Editing a minibinder against cytokinin riboside 5'-monophosphate phosphoribohydrolase

The target is cytokinin riboside 5'-monophosphate phosphoribohydrolase from Neocallimastigaceae.

Target sequence: MNKNICVYCSSSNSLDDKYYKIAYELGSVLAKEGCSLVYGGSTRGCMGKVAEGFLNNNGKVTGIIPQTLMDKGIVNPPGAEIVVTKDMNIRKQMMEEKADIFIALPGSFGTLDEIIQVIVTKQLSYHKKAIVFLDVDDYYKPLFEMFENFYKNGFVKEICRELYFVAKNVDEVVDYCKNYVEKEFDYK

Starting binder sequence: VSALDPEQEAEFREVFAELYEEEKGSVNPDLEGAIDLLIQFAMQKFGLTEKQAEDAVRQAIAES

Predicted starting complex, target first:
Amino acid sequence: MNKNICVYCSSSNSLDDKYYKIAYELGSVLAKEGCSLVYGGSTRGCMGKVAEGFLNNNGKVTGIIPQTLMDKGIVNPPGAEIVVTKDMNIRKQMMEEKADIFIALPGSFGTLDEIIQVIVTKQLSYHKKAIVFLDVDDYYKPLFEMFENFYKNGFVKEICRELYFVAKNVDEVVDYCKNYVEKEFDYK
Amino acid sequence: VSALDPEQEAEFREVFAELYEEEKGSVNPDLEGAIDLLIQFAMQKFGLTEKQAEDAVRQAIAES
């Protein structure tokens, strides 16, 4: 599987070790599958661990960095390729454009903001890319219960369950992404 | 009390304005991304500990 992966997750260093371990495992396994990482250049938290997993397993990593940081001579993780953008907004857009697959690890409001945005743009047919939640120990169960309320109460079509996949572990992420077939649906 | 001298503080605030303040006014802001990069910048450029960098960012946000 020769795809560009974008991972949305926390940069917090205050989490339970299990989140760092699975973030590293995800990066390591995806790199071994021949995938590349496209990300925002963070060396912190789960985001740093995903990048480390790729780099330690000969995976290509592309950091998308705003011009301001390049002007200050700040180099993101050693071994990563660098793409420079005008500002943070274009950085976010470029991460989305370069990615073939979006994966959310456990995270907070920023992670949800990012993964919900790509769900909405997929719903509106701006892209047909795979979207996966890696649901460590049912971390996102309350979120999926809220999504079921969307369907049950008619706020979105039931076909919208197919916009994303809920994986229990890294193997399920890989299996889903390998077998993913882009479909034309009317999600509206 | 800031862990940055006046020249470092000025440089930090220049980067803060470009990454956070300008982003805050955009239609689709990535403020968590900006905060993360600012922490990384302060640690790498000024040698701050993570806690010192977080404090510097927090103070800049409170004053913005």
């Amino acid at each position: 599987m020769n795809k560009n992966i974008c991972v949305y997750c926390s940069s917090s260093n205050s989490l339970d070790d299990k989140y760092y371990k699975i973030a590293y495992e995800l990066g390591s396994v995806l790199a071994k599958e021949g995938c590349s990482l496209v990300y925002g250049g963070s060396t912190r938290g789960c985001m740093g661990k995903v990048a480390e997993g790729f780099l330690n397993n000969n995976g290509k990593v592309t950091g998308i960095i705003p011009q301001t940081l390049m002007d200050k001579g700040i180099v993101n993780p050693p071994g990563a390729e660098i793409v420079v953008t005008k500002d943070m907004n274009i950085r976010k857009q470029m991460m989305e454009e370069k990615a073939d697959i979006f994966i959310a690890l456990p995270g907070s409001f920023g992670t949800l903001d990012e993964i919900i945005q790509v769900i909405v743009t997929k719903q509106l047919s701006y892209h047909k890319k795979a979207i996966v939640f890696l649901d460590v120990d049912d971390y996102y169960k309350p979120l999926f219960e809220m999504f079921e309320n969307f369907y049950k109460n008619g706020f979105v079509k039931e076909i919208c369950r197919e916009l994303y996949f809920v994986a229990k572990n890294v193997d399920e992420v890989v299996d889903y992404c390998k077998n993913y077939v882009e479909k034309e649906f009317d999600y509206k | 009390v800031s862990a940055l001298d006046p020249e470092q503080e000025a440089e930090f605030r220049e980067v803060f304005a470009e990454l956070y303040e300008e982003e805050k006014g955009s239609v689709n802001p990535d403020l968590e991304g900006a905060i993360d990069l600012l922490i990384q910048f302060a640690m790498q450029k000024f040698g701050l500990t993570e806690k010192q960098a977080e404090d510097a960012v927090r103070q800049a946000i409170a004053e913005s």

All structures and binding effects described here are computed, and none has been measured.

The first candidate carries V15L/N28E, and predicted affinity is essentially unchanged. In the binder's first helix, Val15 rests against target Thr68 and Lys72, and the longer leucine also reaches Leu69. However, binder Leu19 loses its own contact with Leu69, and binder Glu11 its salt bridge to Lys72, so gains and losses may cancel. Loop residue 28 only grazes the target in either form.

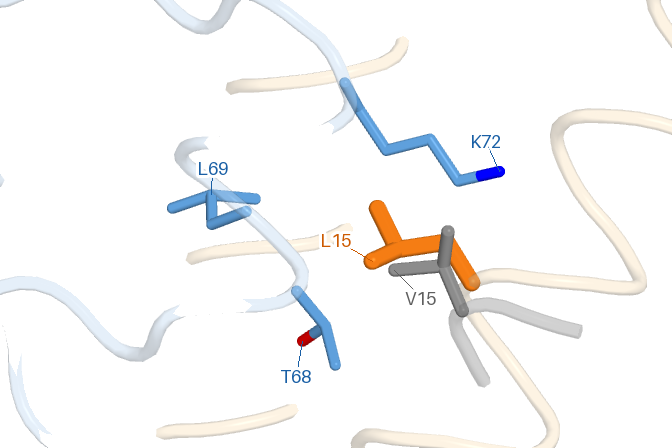
V15L beside target Thr68, Leu69 and Lys72, with the old side chain gray, the new one orange and target residues blue. Throughout, dashed lines are the polar contacts of just the one model drawn; a bond that most other predictions lack is treated as absent in the text.

With E32H/E50Q, predicted affinity again holds steady. Binder Glu32 hydrogen-bonds to the backbone of target Gly110, whereas histidine lies against that residue. Binder Gln50 keeps the hydrogen bond to target Asn13 but, being neutral, cannot form glutamate's salt bridge with target Arg44. The starting design stays in place.

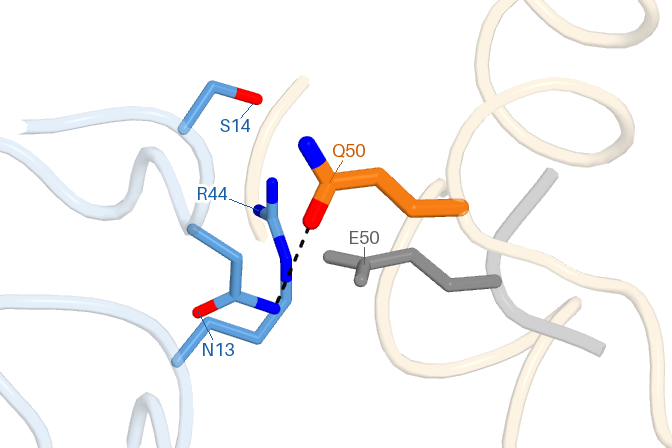
E50Q with target Asn13, Ser14 and Arg44.

The single edit I39V makes no appreciable difference to predicted affinity. Both side chains sit against target Arg44 from the binder's second helix, which suggests that isoleucine's extra carbon adds little there.

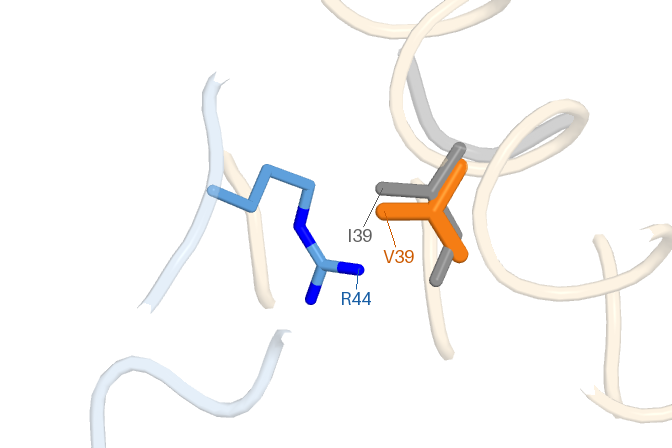
I39V next to target Arg44.

Combining N28K/Q40E leaves predicted affinity about level. Binder Lys28 gains a hydrogen bond to target Gln117. In the second helix, Glu40 preserves glutamine's hydrogen bonds to target Thr43 but gives up the one to the Gly41 backbone, along with the contact with Ser42.

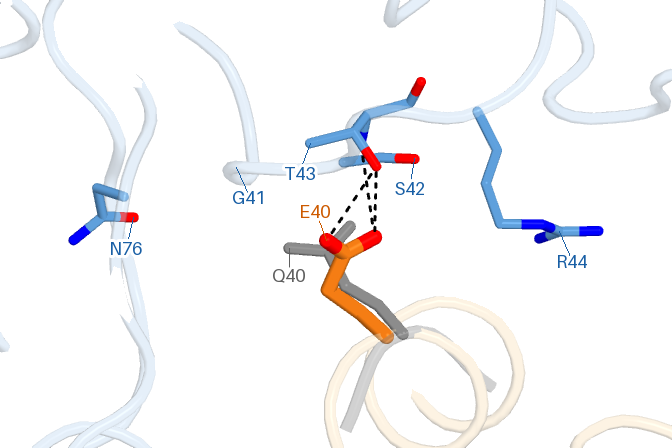
Q40E against the target loop from Gly41 to Arg44.

Q40E alone also has little effect on predicted affinity. Glutamate again holds Thr43 and releases Gly41 and Ser42 on the target. This implies that the previous candidate was not hiding a sizeable benefit from Lys28 behind a cost at position 40. None of these edits is kept.

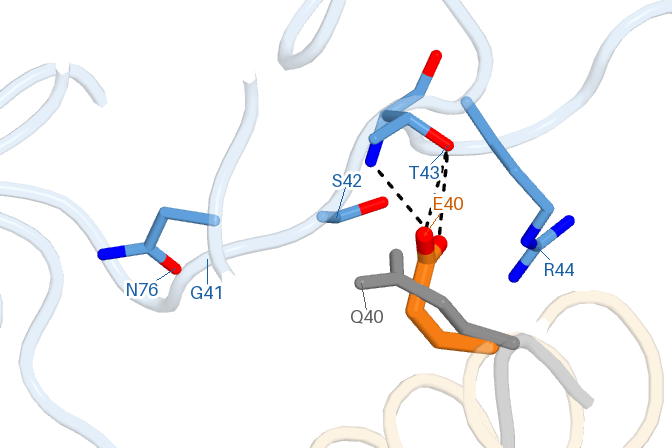
Q40E as a single edit, with target Gly41, Ser42 and Thr43.

When the edit is Q40Y, predicted affinity increases. Tyrosine abandons glutamine's hydrogen bonds to target Gly41 and Thr43, lies against Ser42, Arg44 and Ile74, and hydrogen-bonds to the backbone of Val75. It thus spans two target loops, and its broad, rigid ring probably fills the space between them better than a flexible polar chain. This candidate becomes the best design so far.

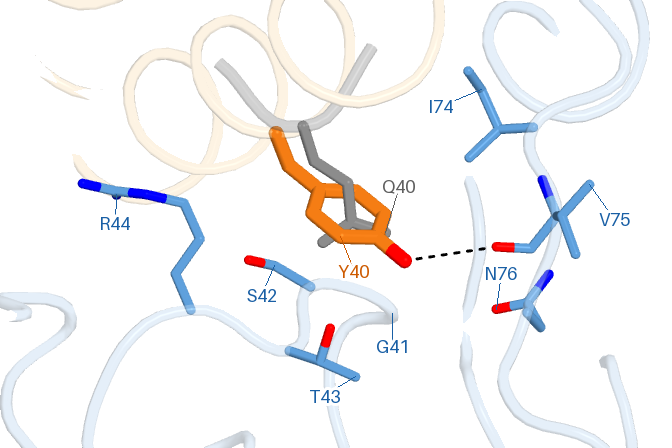
Q40Y among target Ser42, Thr43, Arg44, Ile74 and Val75.

Applied to that design, E23N/Y40Q decreases predicted affinity. Binder residue 23 touches target Met88 as either glutamate or asparagine. Gln40 recovers its earlier hydrogen bonds but loses the ring's contacts with target Arg44, Ile74 and Val75. That reversal is the likely cause, and new hydrogen bonds from the binder's loop do not make up for it.

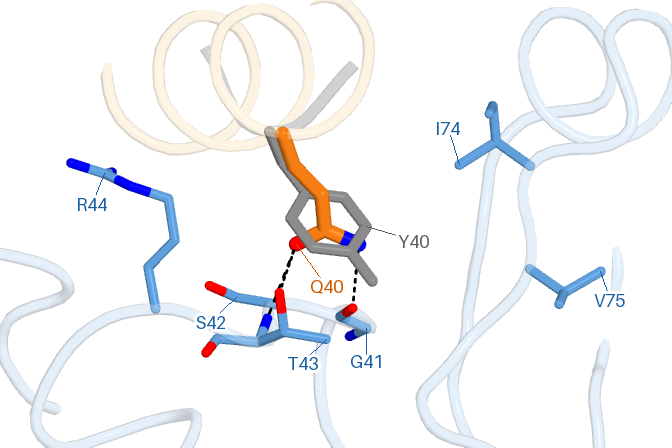
Y40Q with target Gly41, Thr43, Ile74 and Val75.

Predicted affinity also decreases with E14S/I39M. Serine in the first helix cannot replace the salt bridge from binder Glu14 to target Lys72. Binder Met39 still meets target Arg44, but the neighboring Tyr40 no longer does, so the longer chain may compete with the ring. Either edit could be responsible, and both are dropped.

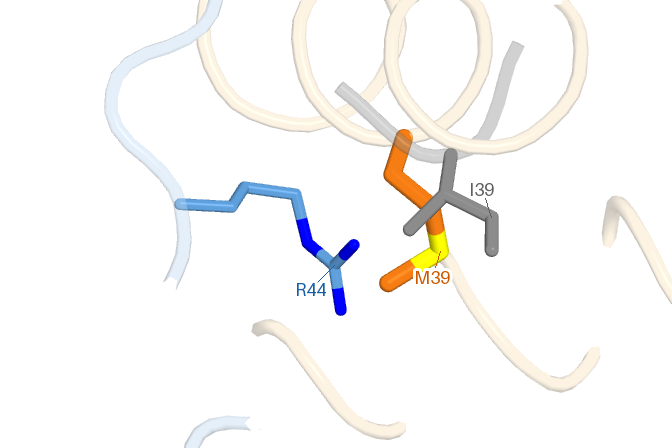
I39M alongside target Arg44.

The next candidate, E21L/Y40Q, shows a decrease in predicted affinity. Binder position 21 has no lasting contact with the target before or after, while Gln40 again lets go of target Arg44, Ile74 and Val75. Restoring glutamine has now fared poorly with different partner edits, which strengthens the case for the ring.

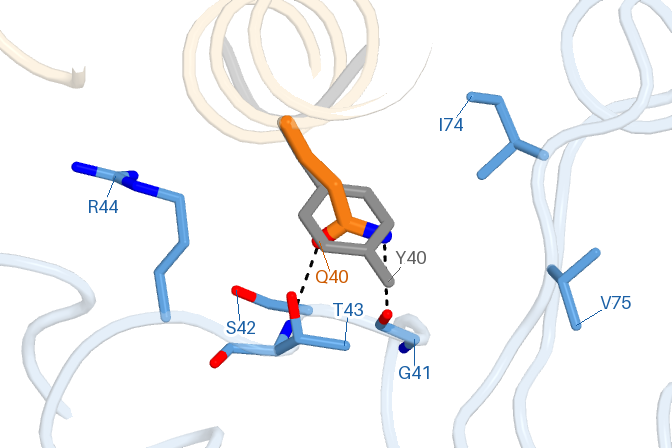
Y40Q near target Ser42, Arg44, Ile74 and Val75.

For E14N/L19I/Y40F, predicted affinity stays about the same. Binder Phe40 retains the contacts with target Ser42, Arg44 and Ile74 but has no hydroxyl to offer Val75, suggesting that the ring matters more than the hydrogen bond. Binder Ile19 covers target Pro66, Leu69 and Met88 as leucine did. Asn14 loses the salt bridge to target Lys72, so that bridge seems dispensable here and is a doubtful explanation for the E14S/I39M result. The best design so far still carries only Q40Y.

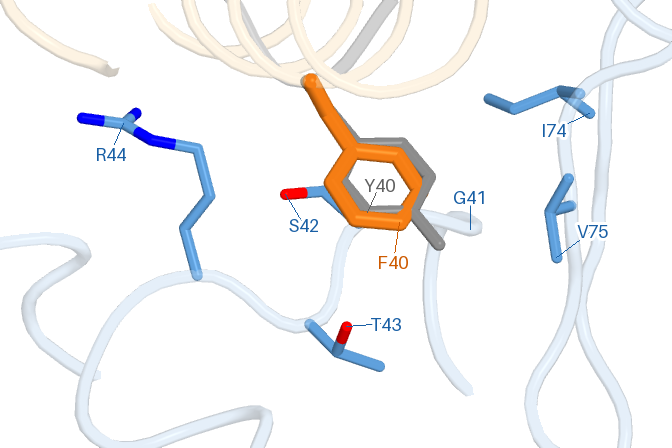
Y40F with target Gly41, Ser42, Arg44 and Ile74.

L19M/L37N brings a large decrease in predicted affinity. Beforehand, binder Leu19 and Leu37 converge from the first and second helices on a hydrophobic patch of target Pro66, Leu69 and Met88, with Leu37 also against Arg91. The edited binder cannot be placed reliably, so its contacts are unknown. Burying a polar amide in this patch is plausibly costly, although methionine may contribute too.

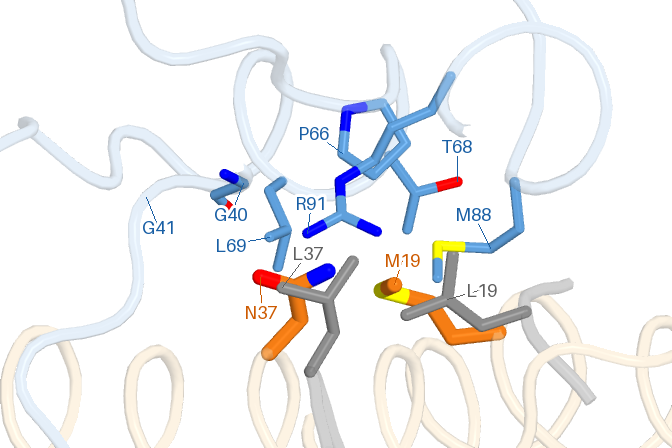
L19M/L37N with target Pro66, Leu69, Met88 and Arg91.

With P29N/E32H, predicted affinity increases. In the binder's loop, Pro29 makes no stable contact, and asparagine only brushes target Lys92. His32 stays against target Gly110 without glutamate's backbone hydrogen bond, and binder Leu37 gains a contact with target Gly41. These small shifts do not clearly explain the gain. E32H gave no benefit alongside E50Q, so freeing the loop from proline may matter, but neither edit is tested alone. Both are carried forward.

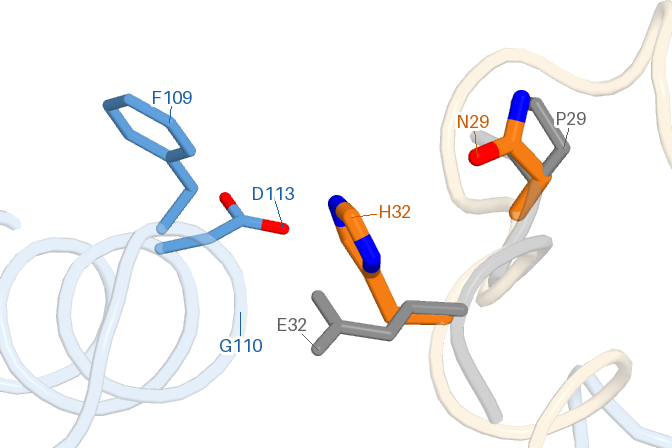
P29N/E32H with target Phe109, Gly110 and Asp113.

Predicted affinity decreases sharply for L19V/L37H. The same leucine pair is removed from target Pro66, Leu69 and Met88, and again no dependable binding arrangement emerges. Valine is shorter than leucine, and histidine is more polar and differently shaped. Since isoleucine was tolerated at binder position 19, suspicion falls mainly on position 37, though the two effects are not separated.

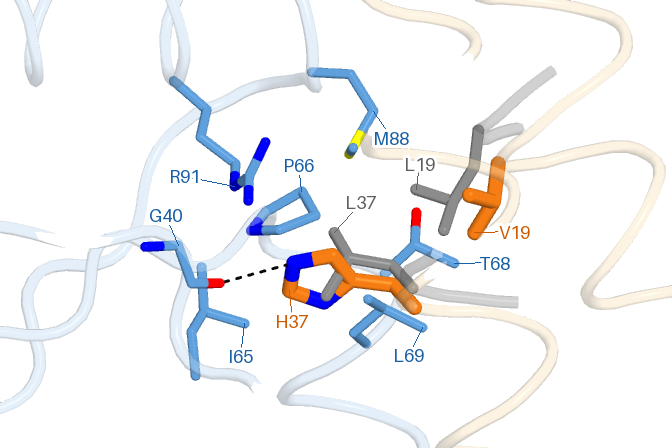
L19V/L37H with target Pro66, Thr68, Leu69, Met88 and Arg91.

The candidate E18K/V27P increases predicted affinity. Binder Lys18 remains against target Thr68 but loses glutamate's hydrogen bond, and loop position 27 has no persistent target contact either way. Nearby, binder Glu23 gains a hydrogen bond to the backbone of target Asn89. Proline may steady a useful loop shape, or lysine may ease repulsion within a very acidic helix, but the contacts do not settle the matter. Both edits enter the best design so far.

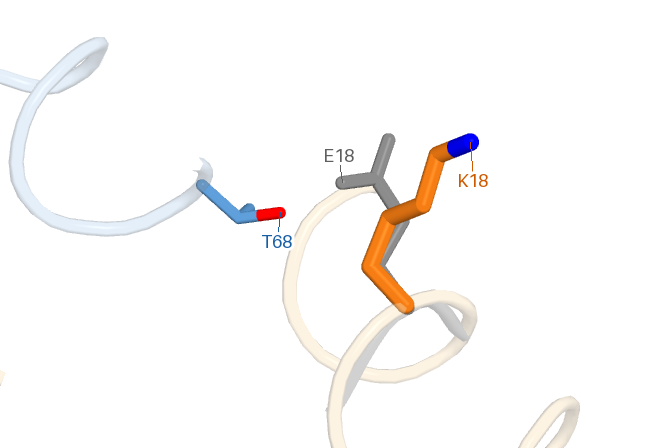
E18K beside target Thr68.

After G33A/A34G/E50P, predicted affinity decreases greatly. Binder positions 33 and 34 only skim the target around Met88, before and after. In the third helix, Pro50 forfeits the hydrogen bond to target Asn13 and the salt bridge to Arg44. Elsewhere, binder Glu23 loses its hydrogen bonds to the target backbone, and binder Asp30 its salt bridge to target Arg91. The earlier candidate with E50Q lost the Arg44 bridge without evident harm, so disturbed helix geometry is a likelier explanation than charge alone: glycine and proline both tend to destabilize helices.

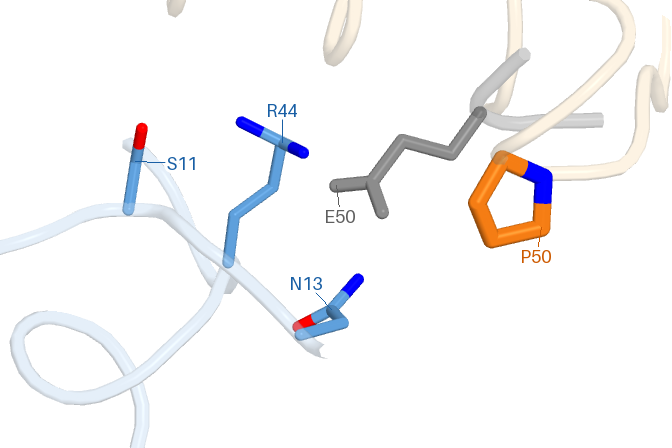
E50P near target Ser11, Asn13 and Arg44.

With E11V/V15I/S26L, predicted affinity increases. Binder Val11 keeps contact with target Lys72 without the salt bridge, while Ile15 adds target Leu69 to its contacts with Thr68 and Lys72. Leu26 loses serine's faint touch on target Asn89. Binder Glu14 now also lies against Lys72, and Tyr40 against target Thr43. Better nonpolar packing along the target helix is a reasonable inference, but Leu15 also reached Leu69 without a net gain, so that contact alone cannot take the credit. All three edits are kept.

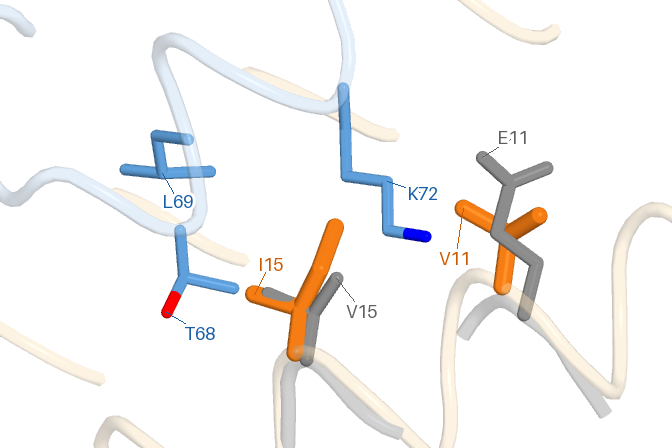
E11V/V15I facing target Thr68, Leu69 and Lys72.

The best design overall carries E11V/V15I/E18K/S26L/V27P/P29N/E32H/Q40Y. Its predicted affinity is far higher than that of the starting design, and its interface is modelled with confidence.

Final binder sequence: VSALDPEQEAVFREIFAKLYEEEKGLPNNDLHGAIDLLIYFAMQKFGLTEKQAEDAVRQAIAES

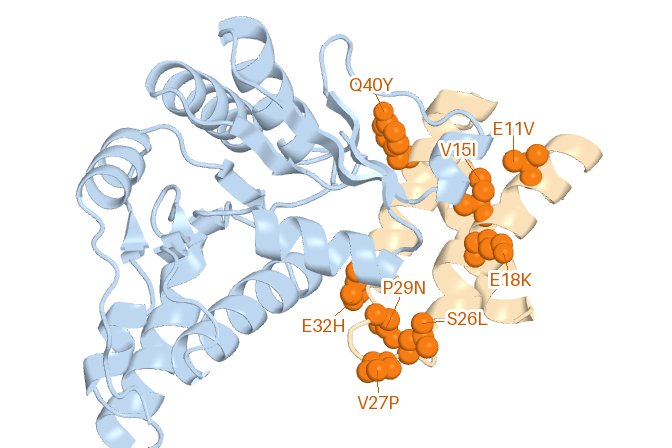
The final complex, with the target pale blue, the binder pale orange and side chains that differ from the start as orange spheres.

For this target, the predictions favor a hydrophobic center with an aromatic residue beside it. Binder Leu37 and a leucine or isoleucine at 19 cover the patch around target Leu69 and Met88, and the unedited binder Phe41 adjoins them. Position 40 favors a ring between the target loops bearing Arg44 and Ile74. Tyrosine there is the only improvement traced to a single edit, and phenylalanine appears to serve about as well.

Around that center, the favored design sets Val11 and Ile15 against the target helix bearing Lys72 and includes Lys18, Leu26, Pro27, Asn29 and His32, all supported only in combination. It retains salt bridges from binder Asp36 and Glu50 to target Arg44 and from binder Asp30 to target Arg91, although several peripheral polar contacts can be traded with little predicted effect. The predictions argue against returning to glutamine at 40, pairing Ser14 with Met39, replacing the central leucines with a pair that is polar at 37, and combinations that put glycine and proline into the binding helices.